Antibody binding to a Streptomyces YCII-related domain protein

This site on a Streptomyces YCII-related domain-containing protein posed a mixed chemical problem. Its strands exposed hydrophobic side chains beside acidic and basic ones, so an antibody Fv had to cover a greasy surface while accommodating nearby charges. All structures and binding effects here were predicted, not measured, and may be mistaken.

Target sequence: MRLVYVAMTCKAAKPVTDPEVVNSALRWADHEHGALEHARIHMSRTGACAVLFINSRAPADAQDYCRKLVIQALDGEPALAGWSLSECTPLPSL

Starting Fv: VH: EVQLVQSGGDLVQPGGSLRLSCAVSGFTISEYLMTWVRQAPGRGLEWVSLITSRGSTLYADSVKGRFTISRDNSKNTLYLQMNSLRVEDTAVYYCARSTDTSYPGERKLYWGQGTLVTVSS VL: DIQMTQSPSALSASVGDRVTITCQASQDIHGFLNWYQQKPGKAPKLLIYDADRLQTGVPSRFSGGGSGTDFTFTISSLQPEDIATYYCHQDFTASWTFGQGTKVELK

A model of the two together, with the target as the first chain:
């Protein structure tokens, strides 16, 4: 199990407040690999942050996988238009 | 309406084994991250183990190799198999559900009532 | 593991007093911090999640704040039913860790 912290920011004045919008976008982006075991998502005024639990079905570089996953999720969800990935950091293994 | 009903706590000798159960109603356990947390008498809370919705498991170092978290989806029941028990495993054990996300205005976190495990000669 | 250090370990206060409890994480956990109340013989009860969000059904006298490594929990006006032990909890990593607890008693 590999954990990756991601932060997403939005410059719009009215951020999305429902974390399920972000969760659904991430799950959709992960459909080919099924590597996203769990996402812990916190919404903020300026975007969201999450801890992504990545299993062995993902490519070996979990950080790179999560960067691409988030970019694809944000691009594929109209409600998240104008959002961007601002941080992607691997966490210590358990 | 949500209930996590625990059972299986007992007095056992060091080196013994015990299986804890957490029978759930009001939600489907295979859809959520489920966890075990313990509390030694007069002490604070300590995380023990988790199982993800996809079935992956993680353990605290203090129990790794001795404890096994599992579930029976047909019975909607979470288990903790405890082997090679030690005196320091004496605690009240809680099962709990965590959520994948924080809902607006609410975080749905549910705890079982706890069950006492005593490891003593 | 992420160590969570609570202060104080115990306090005494009168009904109506403002009570403040602090929690320090050994590393940046952003806003992944929760506060629980536990009464003897009972399971922990979630009061505050995501550092500063009040759980549904919890009285508004309870509040939380902070981010990163330093967090606070406040009871604005202590009531008799608030006598309990309070725990902070980080859920930033898979291996949850808790503060050692703060016992709140009546003076």
């Amino acid at each position: 199990m590999r954990l990756v912290y991601v932060a997403m920011t939005c410059k719009a004045a009215k951020p999305v407040t429902d974390p399920e919008v972000v969760n659904s976008a991430l799950r959709w982006a992960d459909h080919e690999h099924g590597a996203l075991e769990h996402a812990r998502i916190h919404m903020s005024r300026t975007g969201a942050c999450a801890v992504l639990f990545i299993n062995s079905r993902a490519p070996a570089d979990a950080q790179d996988y999560c960067r691409k996953l988030v970019i694809q999720a944000l691009d594929g969800e109209p409600a998240l238009a104008g959002w961007s990935l601002s941080e992607c950091t691997p966490l210590p293994s358990l | 309406e949500v209930q996590l009903v625990q059972s299986g706590g007992d007095l056992v000798q060091p080196g013994g084994s015990l299986r804890l159960s957490c029978a759930v109603s009001g939600f489907t356990i295979s859809e959520y991250l489920m966890t075990w947390v313990r509390q030694a008498p007069g002490r604070g809370l300590e995380w023990v183990s988790l199982i993800t919705s996809r079935g992956s498991t993680l353990y605290a170092d203090s129990v790794k190799g001795r404890f096994t978290i599992s579930r029976d989806n047909s019975k909607n029941t979470l288990y903790l198999q405890m082997n090679s028990l030690r005196v320091e495993d004496t605690a009240v054990y809680y099962c709990a559900r965590s959520t994948d996300t924080s809902y607006p205005g609410e975080r749905k976190l549910y705890w079982g009532q706890g069950t006492l495990v005593t490891v003593s000669s | 593991d992420i160590q969570m250090t609570q202060s104080p370990s115990a306090l005494s206060a009168s009904v109506g007093d403002r009570v403040t409890i602090t929690c320090q994480a050994s590393q940046d956990i952003h806003g992944f911090l929760n506060w629980y109340q536990q009464k003897p013989g009972k399971a922990p009860k979630l009061l505050i999640y995501d550092a500063d969000r009040l759980q549904t059904g919890v009285p508004s006298r309870f509040s939380g704040g902070g981010s990163g490594t330093d967090f606070t929990f406040t009871i604005s006006s202590l009531q008799p039913e608030d006598i309990a032990t309070y725990y902070c909890h980080q859920d930033f990593t898979a291996s949850w860790t808790f503060g050692q607890g703060t016992k709140v008693e009546l003076k």

Numbering is sequential along each chain, and the starting Fv served as the first lead.

Variant 1. Heavy-chain Leu109Tyr replaced a CDR-H3 leucine that had no lasting target contact. Computed binding went up, and this became the current lead. The tyrosine only grazed target Arg40, so its benefit may have been indirect. Heavy-chain Thr52 and Ser56 now rested against target Glu37, and heavy-chain Arg107 no longer sat near the like-charged Arg40, although heavy-chain Pro104 lost target Pro19.

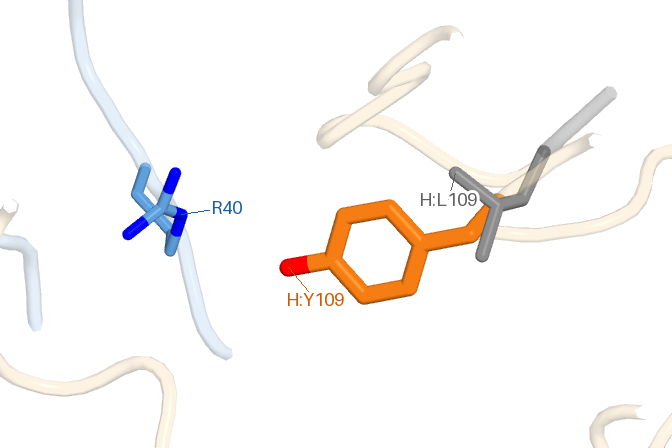
Heavy-chain Leu109Tyr and target Arg40, with the old side chain gray, the new one orange and the target blue. The close-ups each come from a single predicted structure, whose polar contacts are dashed; the text counts only contacts that most of the models share.

Variant 2. Heavy-chain Thr101Gly removed a CDR-H3 side chain that lay against target Pro19. Computed binding was essentially unchanged, and the current lead stayed. Glycine merely brushed Pro19, suggesting that the threonine's contact contributed little at this stage.

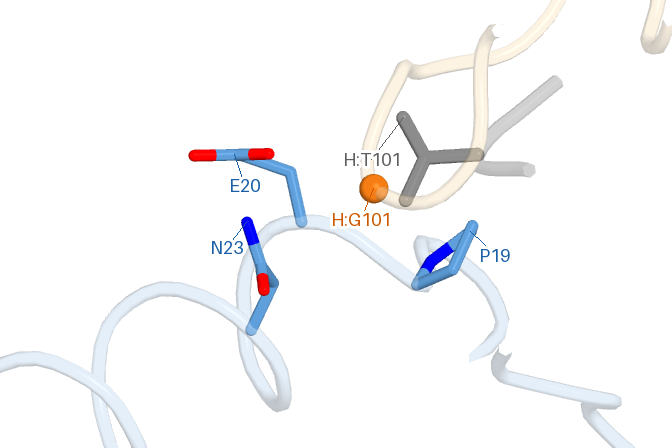
Heavy-chain Thr101Gly with target Pro19, Glu20 and Asn23.

Variant 3. Heavy-chain Arg54Lys came with heavy-chain Thr99Ser. In CDR-H2, Arg54 had touched target Gly34 and Glu37, hydrogen-bonded to the Gly34 backbone and sat near target Arg57; Thr99 had no persistent contact. The variant was expected to be a stronger binder and became the current lead. Lysine formed a salt bridge with target Asp30 and hydrogen bonds to the Gly34 and Leu36 backbones, despite lying near target Arg27. Ser99 found no partner, making lysine's polar network the likelier explanation, though the changes were not separated.

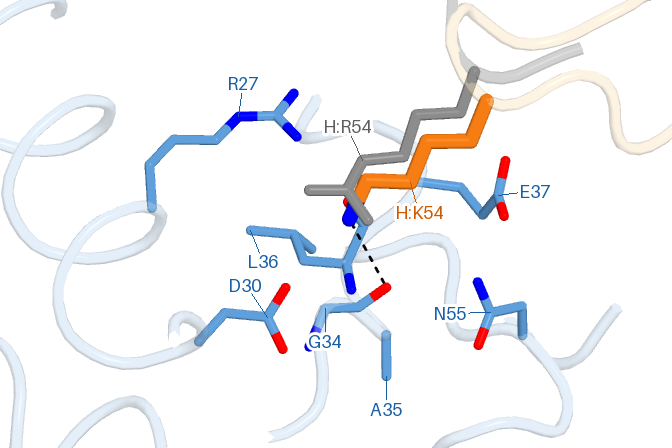
Heavy-chain Arg54Lys with target Arg27, Asp30, Gly34, Leu36 and Glu37.

Variant 4. Heavy-chain Tyr103Ser and Lys108Phe altered CDR-H3 residues that skimmed target Asp18 and Arg40, respectively. Computed binding went down sharply, and neither change was kept. Serine grazed target Pro19, phenylalanine made no lasting contact, and heavy-chain Asp100 lost its hydrogen bond to target His38. The pair may have disturbed the loop's shape.

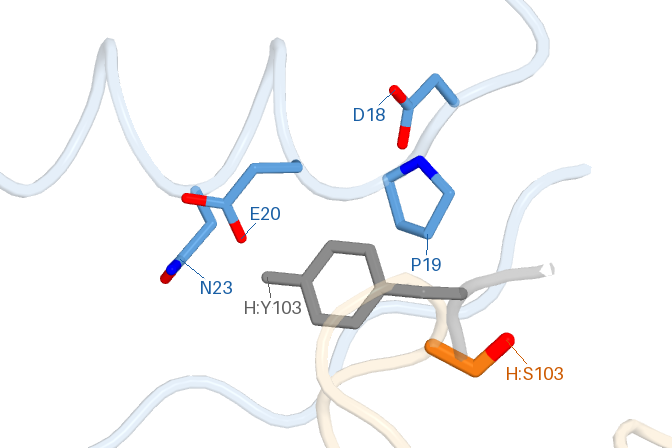
Heavy-chain Tyr103Ser with target Asp18, Pro19, Glu20 and Asn23.

Variant 5. Light-chain Arg53Ser was paired with light-chain Ala94Leu. In the current lead, Arg53 had no stable contact, while Ala94 in CDR-L3 nestled against target Leu3 and Phe53. This variant was expected to be a much weaker binder and was set aside. The new leucine retained only Phe53, heavy-chain Trp47 and Leu58 lost target Leu94, and Leu58 also lost target Met1. Extra bulk may have crowded this hydrophobic patch, although the serine could have contributed.

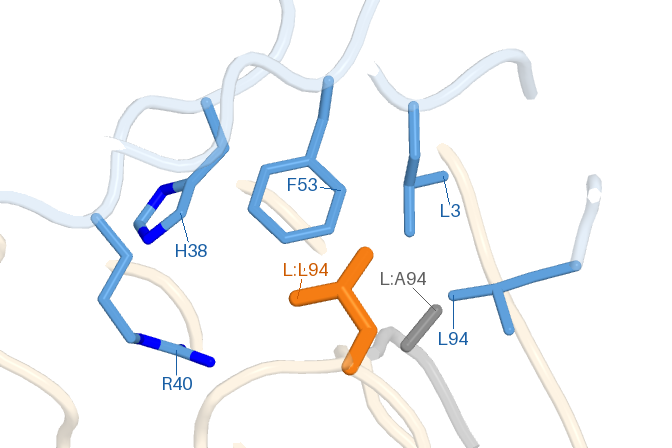
Light-chain Ala94Leu with target Leu3, Phe53 and Leu94.

Variant 6. Heavy-chain Lys54Arg and Tyr109Ala replaced the lysine bonded to target Asp30, Gly34 and Leu36 and the tyrosine grazing target Arg40. Computed binding fell far below that of the current lead, which was retained. Arginine kept the salt bridge and Leu36 bond but lacked the Gly34 bond, and alanine made no lasting contact. The salt bridge alone therefore seemed insufficient, and losing the tyrosine's bulk may also have mattered.

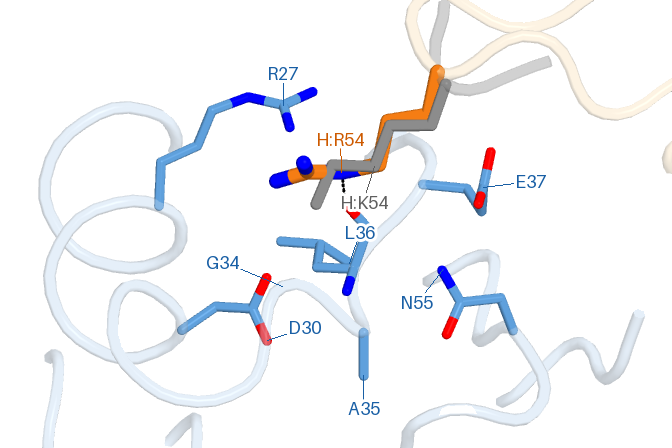
Heavy-chain Lys54Arg with target Asp30, Gly34 and Leu36.

Variant 7. Heavy-chain Leu58Gln accompanied light-chain Phe32Ile. The leucine had touched target Met1 and Leu94, while the CDR-L1 phenylalanine spanned target Tyr5, Arg40, His42, Cys49, Ala50 and Val51. Computed binding went down steeply, and the pair was dropped. Glutamine kept only Leu94 and isoleucine only His42. A branched side chain probably could not cover the strands as a flat ring did, and a polar amide may have suited the hydrophobic patch poorly.

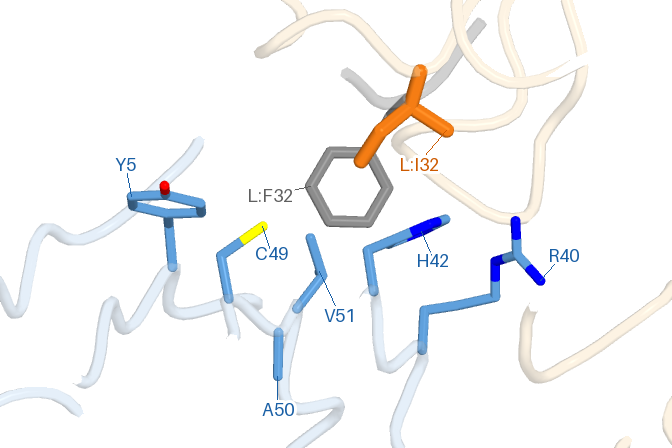
Light-chain Phe32Ile with target Tyr5, Arg40, His42 and Val51.

Variant 8. Heavy-chain Ser56Asp and light-chain Phe92Lys replaced a serine hydrogen-bonded to target Glu37 and a CDR-L3 ring lying on target Tyr5, Val51 and Leu91. The result was expected to be a far weaker binder, so the current lead stood. No reliable binding arrangement emerged. An acid beside Glu37 and a charge on a hydrophobic surface were both plausible liabilities.

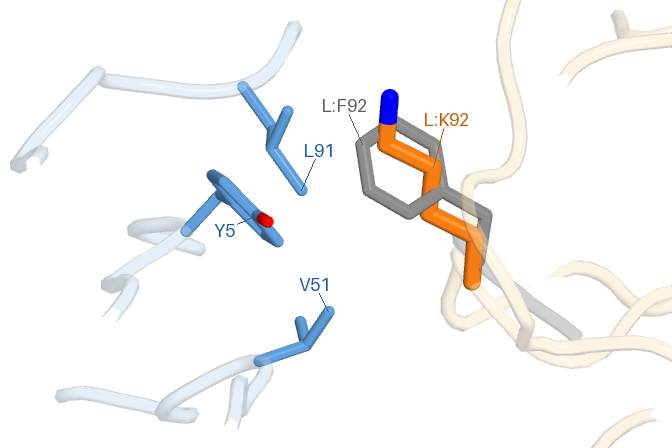
Light-chain Phe92Lys with target Tyr5, Val51 and Leu91.

Variant 9. Heavy-chain Ser99Phe and Thr101Lys both enlarged CDR-H3 side chains. Ser99 had no regular partner, whereas Thr101 by now touched target Pro19, Asn23 and Ile41. Computed binding went down greatly, and both changes were discarded. Phenylalanine gained no contact, the new lysine lost Ile41, and heavy-chain Lys54 lost its salt bridge to target Asp30. The added bulk may have shifted how the heavy chain sat.

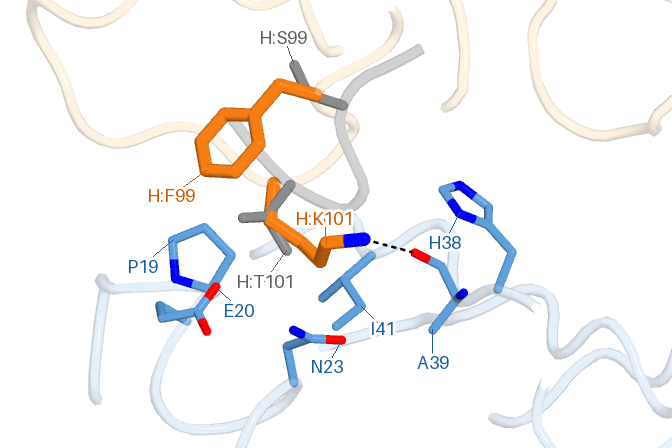
Heavy-chain Thr101Lys and Ser99Phe with target Pro19, Asn23, His38 and Ile41.

Variant 10. Heavy-chain Lys54His was combined with heavy-chain Asp100Val. The lysine had bonded to target Asp30, Gly34 and Leu36; the aspartate had a salt bridge to target Arg27 and a hydrogen bond to His38. Expected to be a weaker binder, this variant was not kept. Histidine simply leaned on target Glu37 and valine on target Asn23. The lost polar bonds probably outweighed new contacts from light-chain Thr93 and Trp96 to target Arg40.

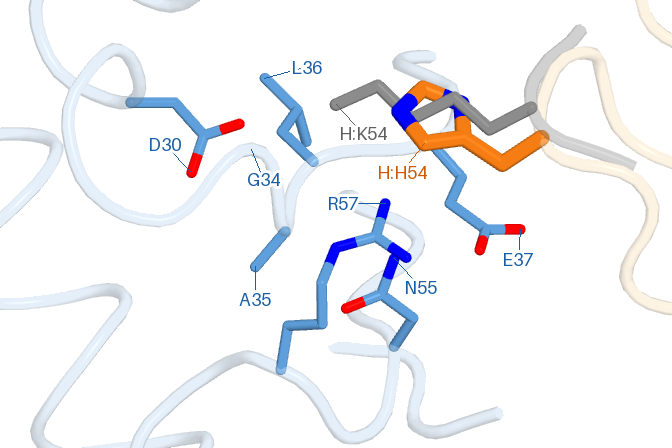
Heavy-chain Lys54His with target Asp30, Gly34, Leu36 and Glu37.

Variant 11. Heavy-chain Thr101Tyr and light-chain Ala94Leu replaced the threonine against target Pro19, Asn23 and Ile41 and the alanine against target Leu3 and Phe53. Computed binding went down sharply, leaving the current lead in place. Tyrosine kept the threonine's partners and added a hydrogen bond to target Glu20. Leucine traded target Leu3 for target Leu94, while heavy-chain Trp47 lost that same Leu94 and heavy-chain Leu58 lost target Met1. The resemblance to variant 5 suggested crowding by the leucine, though it was never tested alone.

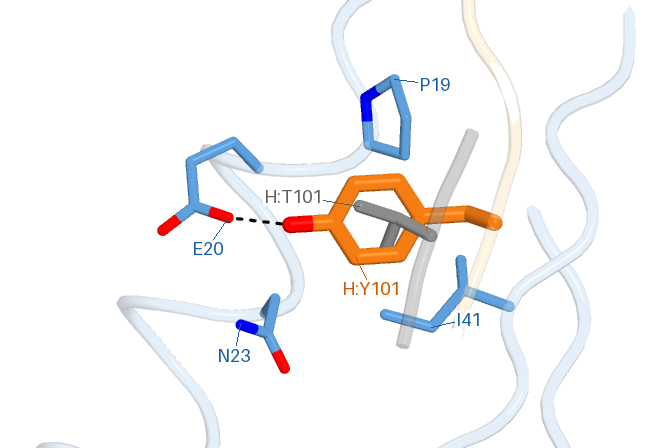
Heavy-chain Thr101Tyr with target Pro19, Glu20, Asn23 and Ile41.

Variant 12. Heavy-chain Tyr103Ile came with light-chain Phe92Tyr. The old tyrosine had brushed target Asp18, and the phenylalanine had covered target Tyr5, Val51 and Leu91. The variant was expected to be a much weaker binder and was dropped. Its placement was too uncertain to assign contacts. Together with variant 8, it hinted that this patch tolerated polar groups poorly, but both variants carried a second change.

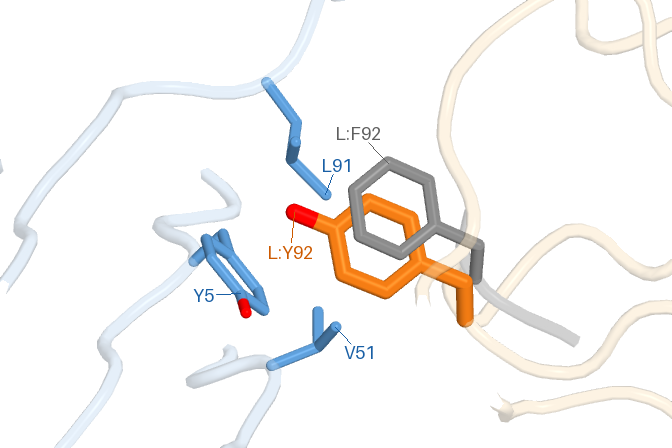
Light-chain Phe92Tyr, overlaid on the earlier design's pose, with target Tyr5, Val51 and Leu91.

Variant 13. Heavy-chain Lys54Asn alone replaced the lysine that engaged target Asp30, Gly34, Leu36 and Glu37. Computed binding went down, so lysine stayed. Asparagine kept only the Glu37 contact, probably because it lacked the reach and charge for the salt bridge and backbone bonds.

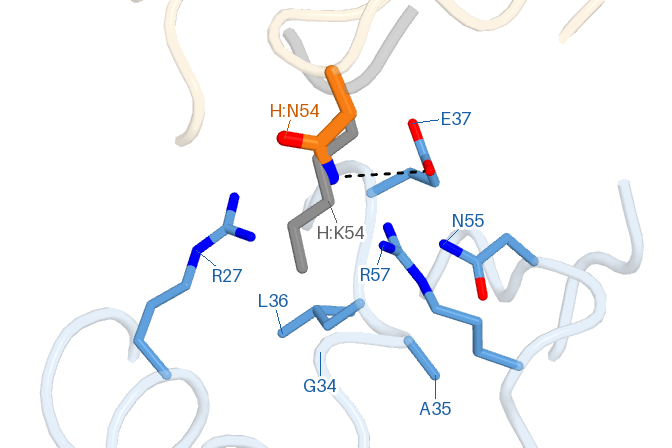
Heavy-chain Lys54Asn with target Gly34, Leu36 and Glu37.

Variant 14. Heavy-chain Tyr103Ser was paired with light-chain Ser95Pro. The tyrosine had skimmed target Asp18, and the CDR-L3 serine had rested on target Leu94. Computed binding went up, making this the current lead. Ser103 made no lasting contact and Pro95 kept Leu94, while heavy-chain Thr52 and Ser56 gained target Met1 and Ser56 settled against target Glu37. Proline may have stiffened its loop favorably, though neither change was isolated. Since variant 4 shared Tyr103Ser, its loss may have come from heavy-chain Lys108Phe.

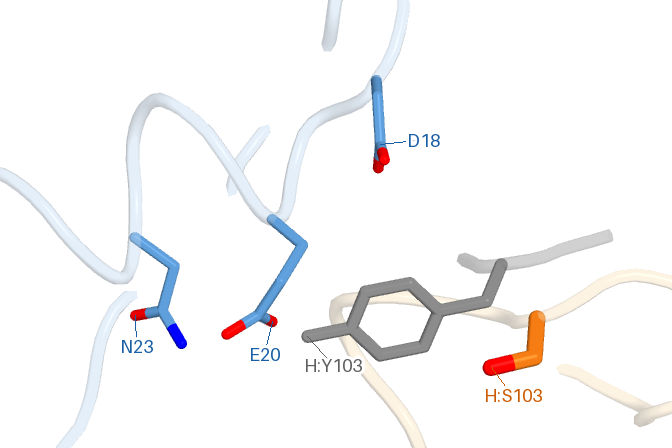
Heavy-chain Tyr103Ser with target Asp18, Glu20 and Asn23.

Variant 15. Heavy-chain Ser56Asn accompanied light-chain His30Tyr. The serine had touched target Met1 and hydrogen-bonded to Glu37, and the histidine had hydrogen-bonded to target Tyr5. The result was expected to be a weaker binder and was not adopted. Asparagine kept Glu37 but lost Met1, while tyrosine still touched Tyr5 but bonded to target Glu87 instead. Heavy-chain Asp100 switched its salt bridge from target Arg40 to Arg27. The new interactions apparently did not repay the losses.

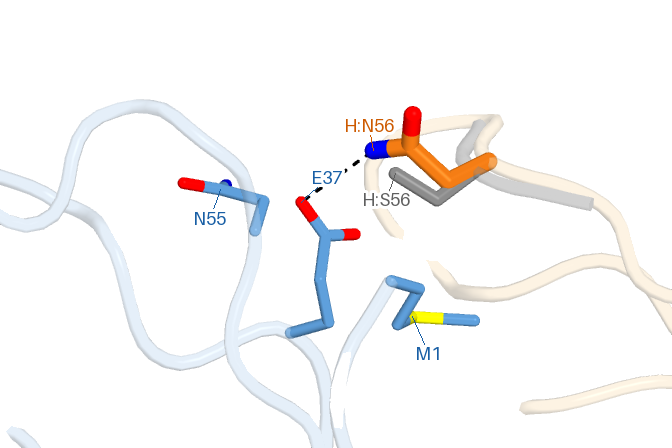
Heavy-chain Ser56Asn with target Met1, Glu37 and Asn55.

Variant 14 was the best overall and was expected to be a far stronger binder than the starting Fv, with a confidently predicted interface. It carried heavy-chain Arg54Lys, Thr99Ser, Tyr103Ser and Leu109Tyr, plus light-chain Ser95Pro.

Final Fv: VH: EVQLVQSGGDLVQPGGSLRLSCAVSGFTISEYLMTWVRQAPGRGLEWVSLITSKGSTLYADSVKGRFTISRDNSKNTLYLQMNSLRVEDTAVYYCARSSDTSSPGERKYYWGQGTLVTVSS VL: DIQMTQSPSALSASVGDRVTITCQASQDIHGFLNWYQQKPGKAPKLLIYDADRLQTGVPSRFSGGGSGTDFTFTISSLQPEDIATYYCHQDFTAPWTFGQGTKVELK

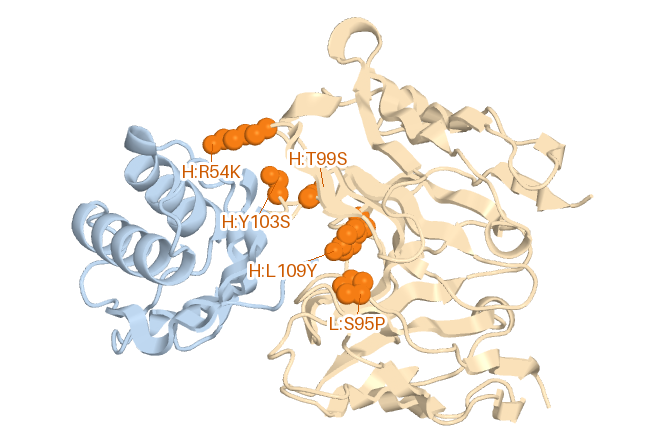
The final complex, with the target pale blue, the binder pale orange and the changed side chains as orange spheres.

On the light chain, the predictions favored Phe32 and Phe92 over the strand surface around target Tyr5 and Val51, with a small Ala94 and a rigid Pro95 beside target Leu94. On the heavy chain, they favored Lys54 for target Asp30 and the nearby loop backbone, the small hydroxyl residues Thr52 and Ser56 for target Glu37, and an acidic Asp100 for target His38 and Arg40. Hydrophobic heavy-chain Leu58 covered target Met1, and heavy-chain Tyr109 helped despite little direct contact. The predictions disfavored short, neutral residues at heavy-chain 54. On the less certain evidence of paired changes, they also disfavored losing the ring at light-chain 32, adding polarity at light-chain 92, and adding bulk at light-chain 94 or heavy-chain 99 and 101.